# A minibinder on the β-sheet of a thioesterase domain

A glycine, with no side chain to fill its place, lay among the exposed strands of the target, a thioesterase domain-containing protein from Alphaproteobacteria. Around it were hydrophobic side chains and threonines, with several arginines farther along the surface. All structures and outcomes described here were computed rather than measured, so every effect on binding is at best a plausible estimate.

Target sequence: MSDTAADDPEARALKEAMAAVNPVYQWLGIEILRAGTQSARFAMDVKPQHANTFGVCHGGIVFAFADLALGFTCNARGERAATANAAIDFLKPVPLGDRLIADVTLTALSGRNAYYGVVLGLASAPGVPVGLVRGRMRITGGPLFSSS

Starting binder sequence: VTVSADEFWRRLAEAVRDAEARNDDDDDDDDDDGPVPRAFAAAHDDVVRELLDSPEYRDGPYPH

The 64-residue binder laid two helices across this surface. The first covered that glycine, target Gly117, together with Thr107 and Val119, while the second lay over target Tyr115, Leu132 and Arg134. An aspartate-rich loop joined the helices, and a tail ran past target Leu91 and Lys92. All mutations were made in the binder, each variant being built on and compared with the running best, initially the starting design.

## The first helix and the central strands

Variant W9T/D30V matched the starting design in predicted affinity and was not kept. Binder Trp9 had spanned target Asp103 to Thr107, Gly117 and Val119, whereas Thr9 reached only Thr105, through a hydrogen bond, and Thr107. Binder Val30 gave up a marginal contact with target Arg136. The broad footprint of the indole therefore seemed dispensable.

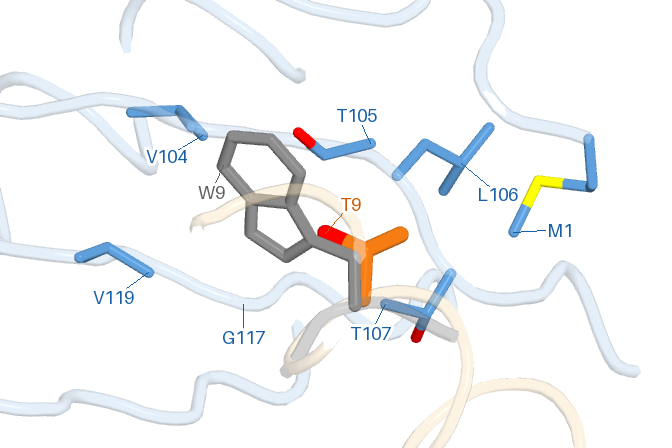
The W9T site near target Thr105, Thr107 and Gly117, with the old side chain gray, the new one orange and target residues blue. The close-ups each come from a single predicted structure, whose polar contacts are dashed; the text follows the consensus of the predictions, so the two can differ.

For W9M/L52R, the predicted verdict was a gain, and it became the running best. Binder Met9 lay along target Val104, Thr105, Thr107, Gly117 and Val118. Binder Leu52 had only grazed target Leu91, but Arg52 rested against it, formed a salt bridge with Asp89 and hydrogen-bonded to the Phe90 backbone. These polar contacts offered a plausible explanation, although neither mutation was tested alone.

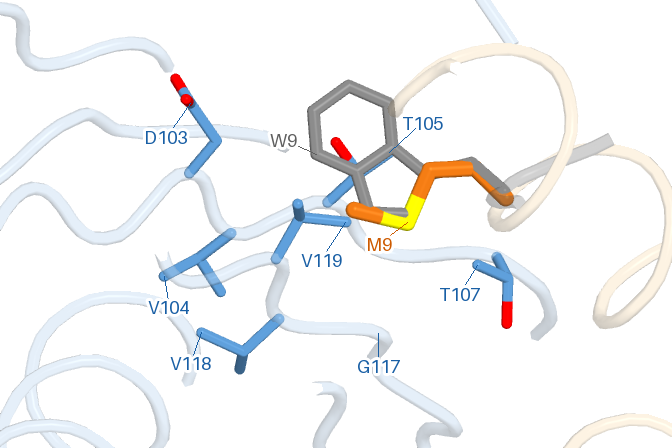
W9M beside target Thr105, Thr107, Gly117 and Val118.

Modelled binding after M9Y/P63L was on par with that of the running best, which stayed in place. Binder Tyr9 added hydrogen bonds to target Asp103, and binder residue 63 exchanged target Phe54 for Phe90. Position 9 again appeared tolerant of quite different side chains.

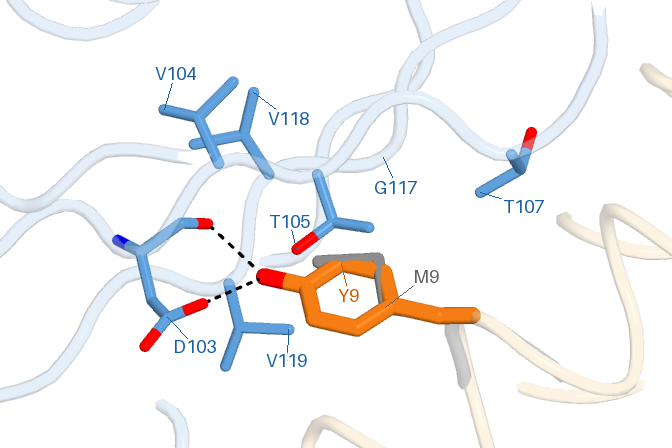
M9Y beside target Asp103, Thr105 and Val119.

The F8R/D29E mutant looked like a large step backward in the predictions. Binder Phe8 had covered target Gly117, Val119 and Leu132, of which Arg8 retained only Leu132, and neighbouring binder residues lost contacts too. Binder Glu29 made a backbone hydrogen bond to target Asn113. The likelier cause was the replacement of a flat ring with a charge on a nonpolar patch.

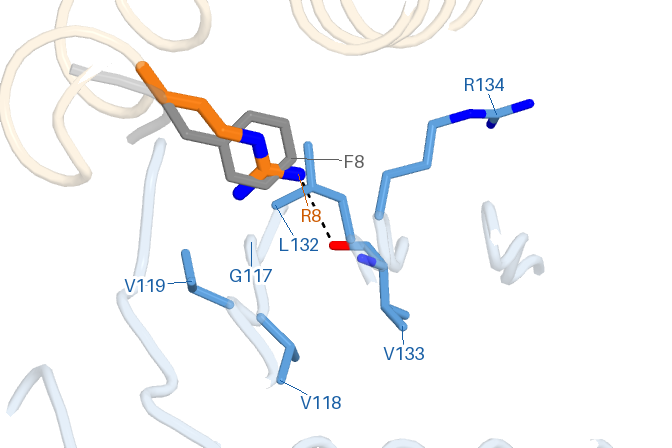
F8R among target Gly117, Val119 and Leu132.

## Both helices across the sheet

Against the running best, E20S/F40Y was predicted to give a poorer binder. Binder Ser20 lost the hydrogen bond that Glu20 had made to target Ser110. Binder Phe40 had rested on target Tyr115, Arg134 and Gly135; Tyr40 kept the first two and hydrogen-bonded to the Tyr116 backbone. Either mutation could have been responsible.

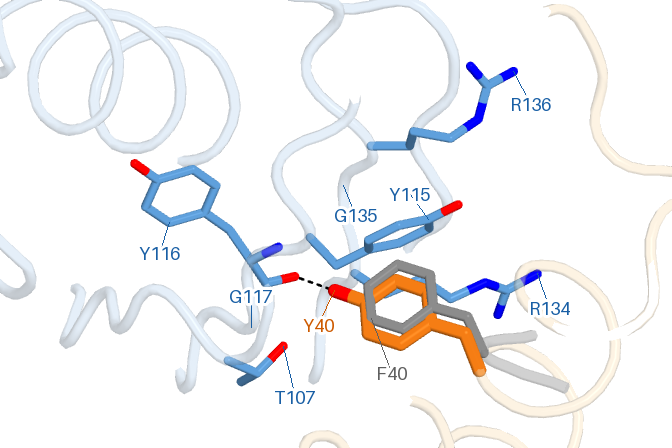
F40Y beside target Tyr115, Tyr116 and Arg134.

The binder with A5R/F8Y was predicted to outbind the running best and replaced it. Binder Tyr8 preserved the ring contacts with target Gly117, Val119 and Leu132 while adding a hydrogen bond to the Val133 backbone. Binder Arg5 kept the contact of alanine with target Val119 and formed a salt bridge with Asp103, despite approaching the like-charged target Arg41. Both additions may have contributed.

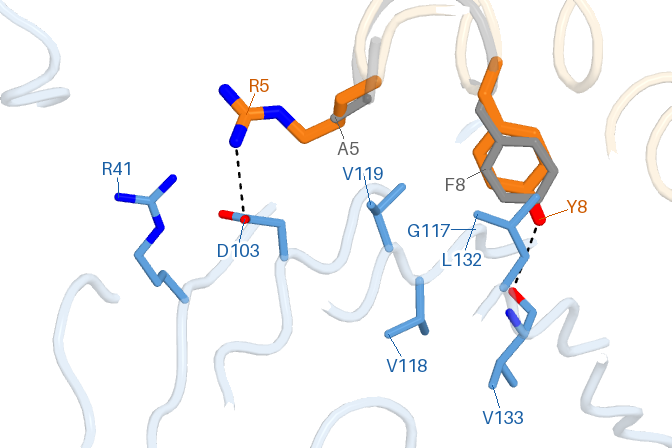
F8Y and A5R with target Arg41, Asp103, Val119 and Val133.

Variant F40Y/E56G decreased predicted affinity. Binder residue 56 kept its backbone hydrogen bond to target Lys92, and binder Tyr40 added bonds to the backbones of target Tyr116 and Gly135. This second loss with tyrosine suggested that the bonds did not repay the cost of removing water from its hydroxyl, although the flexibility of glycine might also have mattered.

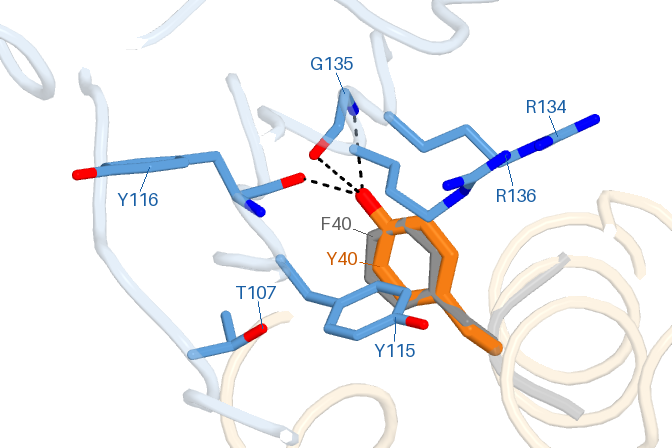
F40Y with target Tyr115, Tyr116, Arg134 and Gly135.

For Y8L/R52W, the computed result was a large loss. Binder Leu8 merely brushed target Val119, giving up the coverage and hydrogen bond of tyrosine. Binder Trp52 still touched target Leu91 but lacked the polar links to Asp89 and Phe90. Both helices thus lost contacts at once.

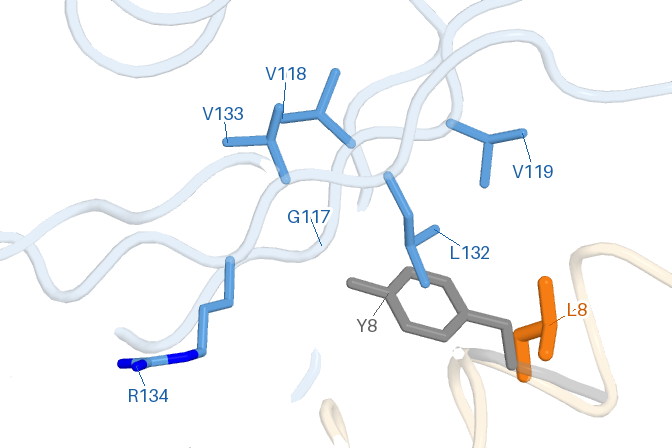
Y8L near target Gly117, Val119, Leu132 and Val133.

## The helices and the tail

Predicted binding after R5A/Y62I was level with that of the running best, and neither mutation was retained. Binder Ala5 lost the salt bridge to target Asp103. Binder Tyr62 had contacted target Cys57, Phe90 and Lys92 to Val94, whereas Ile62 scarcely reached Phe90. Neither set of contacts seemed essential, which pointed indirectly to binder Tyr8 as the source of the earlier gain.

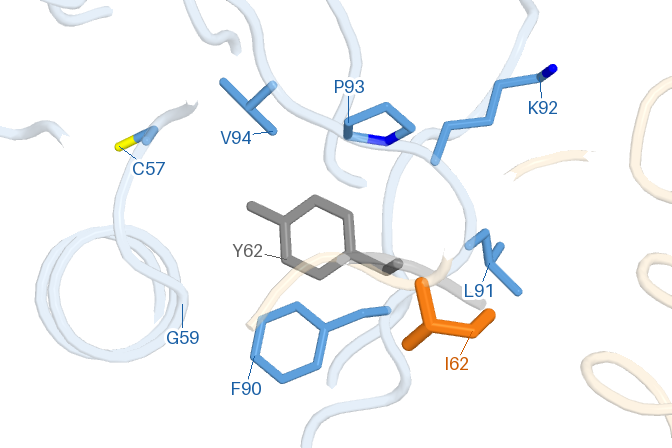
Y62I near target Cys57, Phe90, Lys92 and Pro93.

The F40V/D45A mutant appeared to make little difference to modelled binding and was set aside. Binder Val40 touched only target Tyr115, while binder Ala45 removed a negative charge close to target Asp89. A smaller nonpolar residue may have sufficed at position 40, or relief of repulsion may have offset the lost packing.

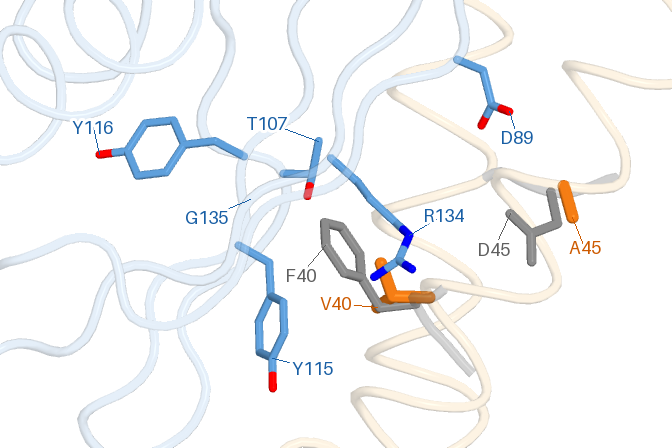
F40V and D45A with target Asp89, Tyr115 and Arg134.

Relative to the running best, D32Y/F40Q was expected to weaken binding. Binder Tyr32 forfeited the salt bridge of aspartate with target Arg136. Binder Gln40, like tyrosine before it, hydrogen-bonded to the backbones of target Tyr116 and Gly135. A polar group here again accompanied a loss, though the missing salt bridge was an equally possible cause.

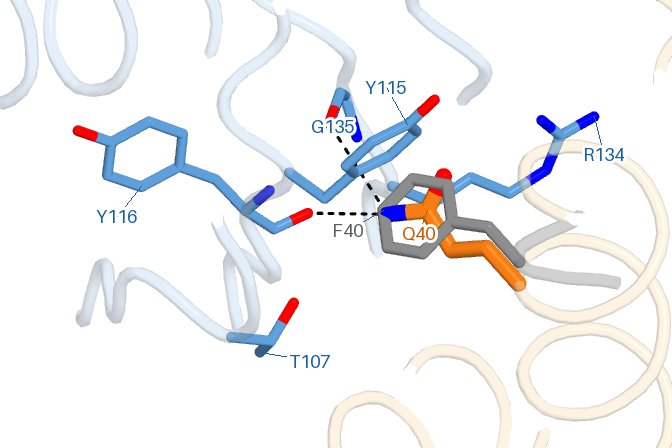
F40Q beside target Tyr115, Tyr116 and Gly135.

The binder with R5E/Y57I matched the running best in the predictions and did not replace it. Binder Glu5 placed a like charge beside target Asp103. Binder Ile57 still lay against target Leu91, Lys92 and Pro129, but without the hydrogen bond of tyrosine to the Pro129 backbone. The salt bridge of binder Arg52 also disappeared, so none of these polar contacts appeared decisive.

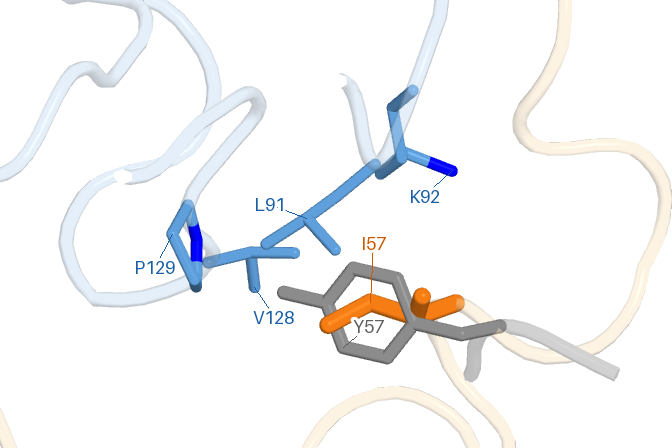
Y57I among target Leu91, Lys92 and Pro129.

Variant Y8G/L51W sharply decreased predicted affinity. Binder Gly8 made no persistent contact with the target, whereas binder Trp51 reached target Leu91, Val119, Pro129 and Leu132, far more than leucine had. The added bulk apparently could not replace the ring at position 8, and glycine may also have destabilized the helix.

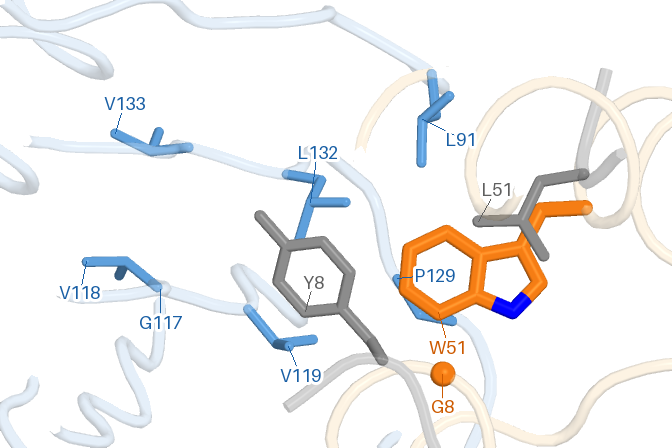
L51W and Y8G with target Leu91, Gly117, Val119 and Leu132.

For L12K/Y57I, the prediction was a large loss. The binder could no longer be placed reliably on the target, so no new contacts could be interpreted. Because Y57I had been tolerated earlier, suspicion fell on binder Lys12, which introduced a charge where leucine had lain against target Thr107.

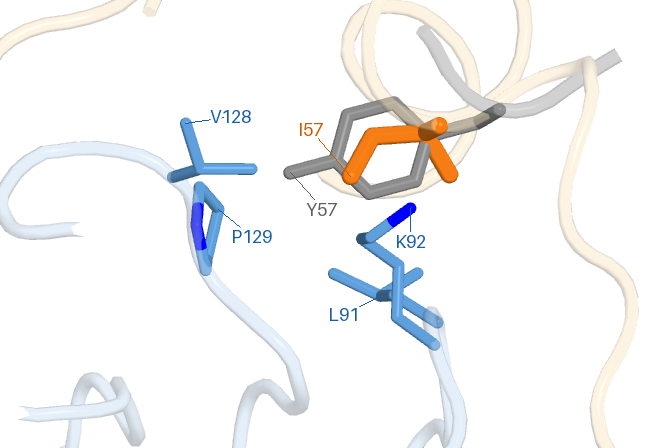
Y57I with target Leu91, Lys92, Val128 and Pro129.

Computed binding after L12F/H44R was far worse than that of the running best, and the binding geometry was again uncertain. Binder His44 had hydrogen-bonded to target Asp89 and fitted against Leu132, Val133 and Arg134. Larger side chains there or at binder position 12 may have kept the helices from seating, but contacts could not confirm this.

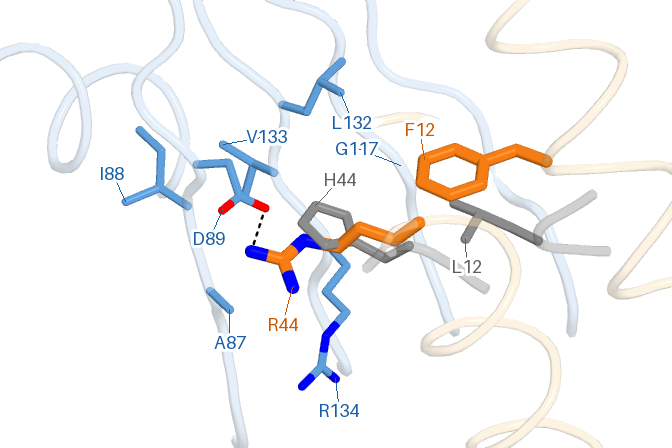
H44R and L12F near target Asp89, Gly117, Leu132 and Arg134.

## The acidic loop and the second helix

The D27S/D31S mutant emerged as a predicted improvement and became the running best. Binder Asp27 had made no stable contact, whereas Ser27 hydrogen-bonded through its backbone to target Asn113; binder residue 31 remained at the fringe of target Arg136. Binder Asp28 newly engaged target Gly111, Arg112 and Arg138, although binder Asp30 lost its salt bridge to Arg138. Thinning the crowded negative charge may have let the loop settle more favorably.

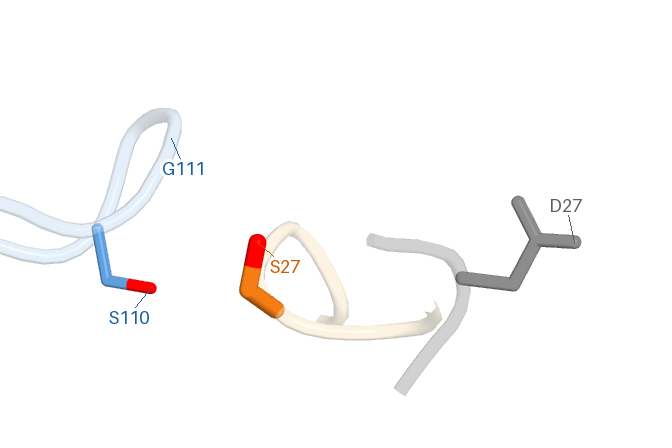
D27S near target Ser110 and Gly111, with the old binder superimposed on the new pose.

Against this running best, S31K/H44D was predicted to give a much poorer binder. Binder Lys31 found no lasting partner. Binder Asp44 gained a salt bridge with target Arg134, but left Leu132 and Val133 and faced Asp89 with a like charge in place of a hydrogen bond. That exchange probably hurt, and the loop also lost some of its recent contacts.

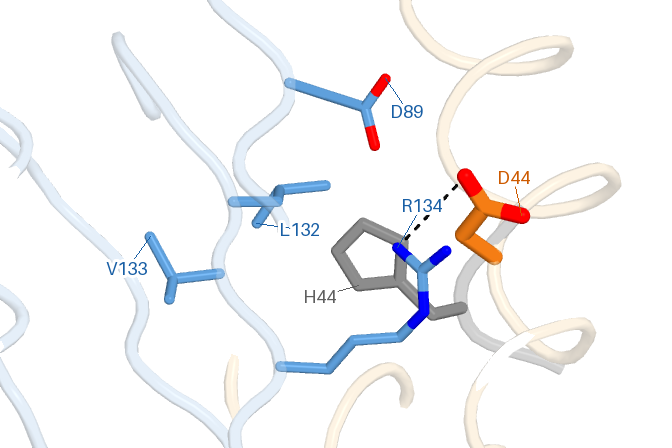
H44D among target Asp89, Leu132, Val133 and Arg134.

The binder with F40Q/E56D underperformed the running best in modelled binding. Binder Asp56 preserved the backbone hydrogen bond to target Lys92, while binder Gln40 again traded an aromatic ring for bonds to the backbones of target Tyr116 and Gly135. With so conservative a partner mutation, glutamine was the more probable cause.

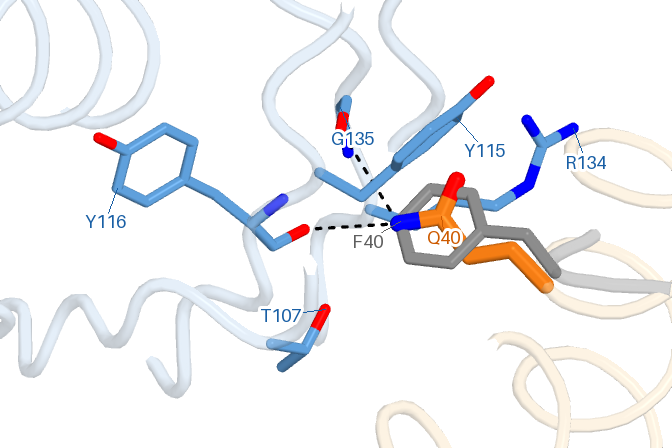
F40Q with target Tyr115, Tyr116, Arg134 and Gly135.

## The interface as a whole

The best design overall carried A5R/F8Y/W9M/D27S/D31S/L52R. It was predicted to bind far better than the starting design, and its interface was modelled with confidence.

Final binder sequence: VTVSRDEYMRRLAEAVRDAEARNDDDSDDDSDDGPVPRAFAAAHDDVVRELRDSPEYRDGPYPH

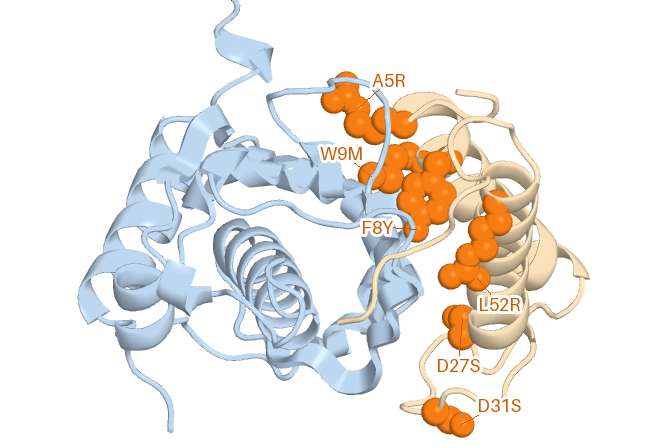
The final complex, with the target pale blue, the binder pale orange and side chains that differ from the start shown as orange spheres.

Above all, the predictions favored an aromatic ring at binder position 8, over target Gly117, Val119 and Leu132, where tyrosine could also bond to the backbone. They further favored leucine at binder position 12, histidine at 44 between target Asp89 and Arg134, and a nonpolar residue at 40 against target Tyr115. Binder Arg52 and a less acidic loop accompanied gains, with the remaining loop aspartates still meeting target Arg136 and Arg138. Binder positions 5, 9, 57, 62 and 63 were comparatively permissive.

Since mutations came in pairs, these assignments remained inferences. Within that limit, the predictions argued against removing the ring at position 8, placing charge or extra bulk at 12 or 44, and introducing a polar group at 40, even one that formed new hydrogen bonds.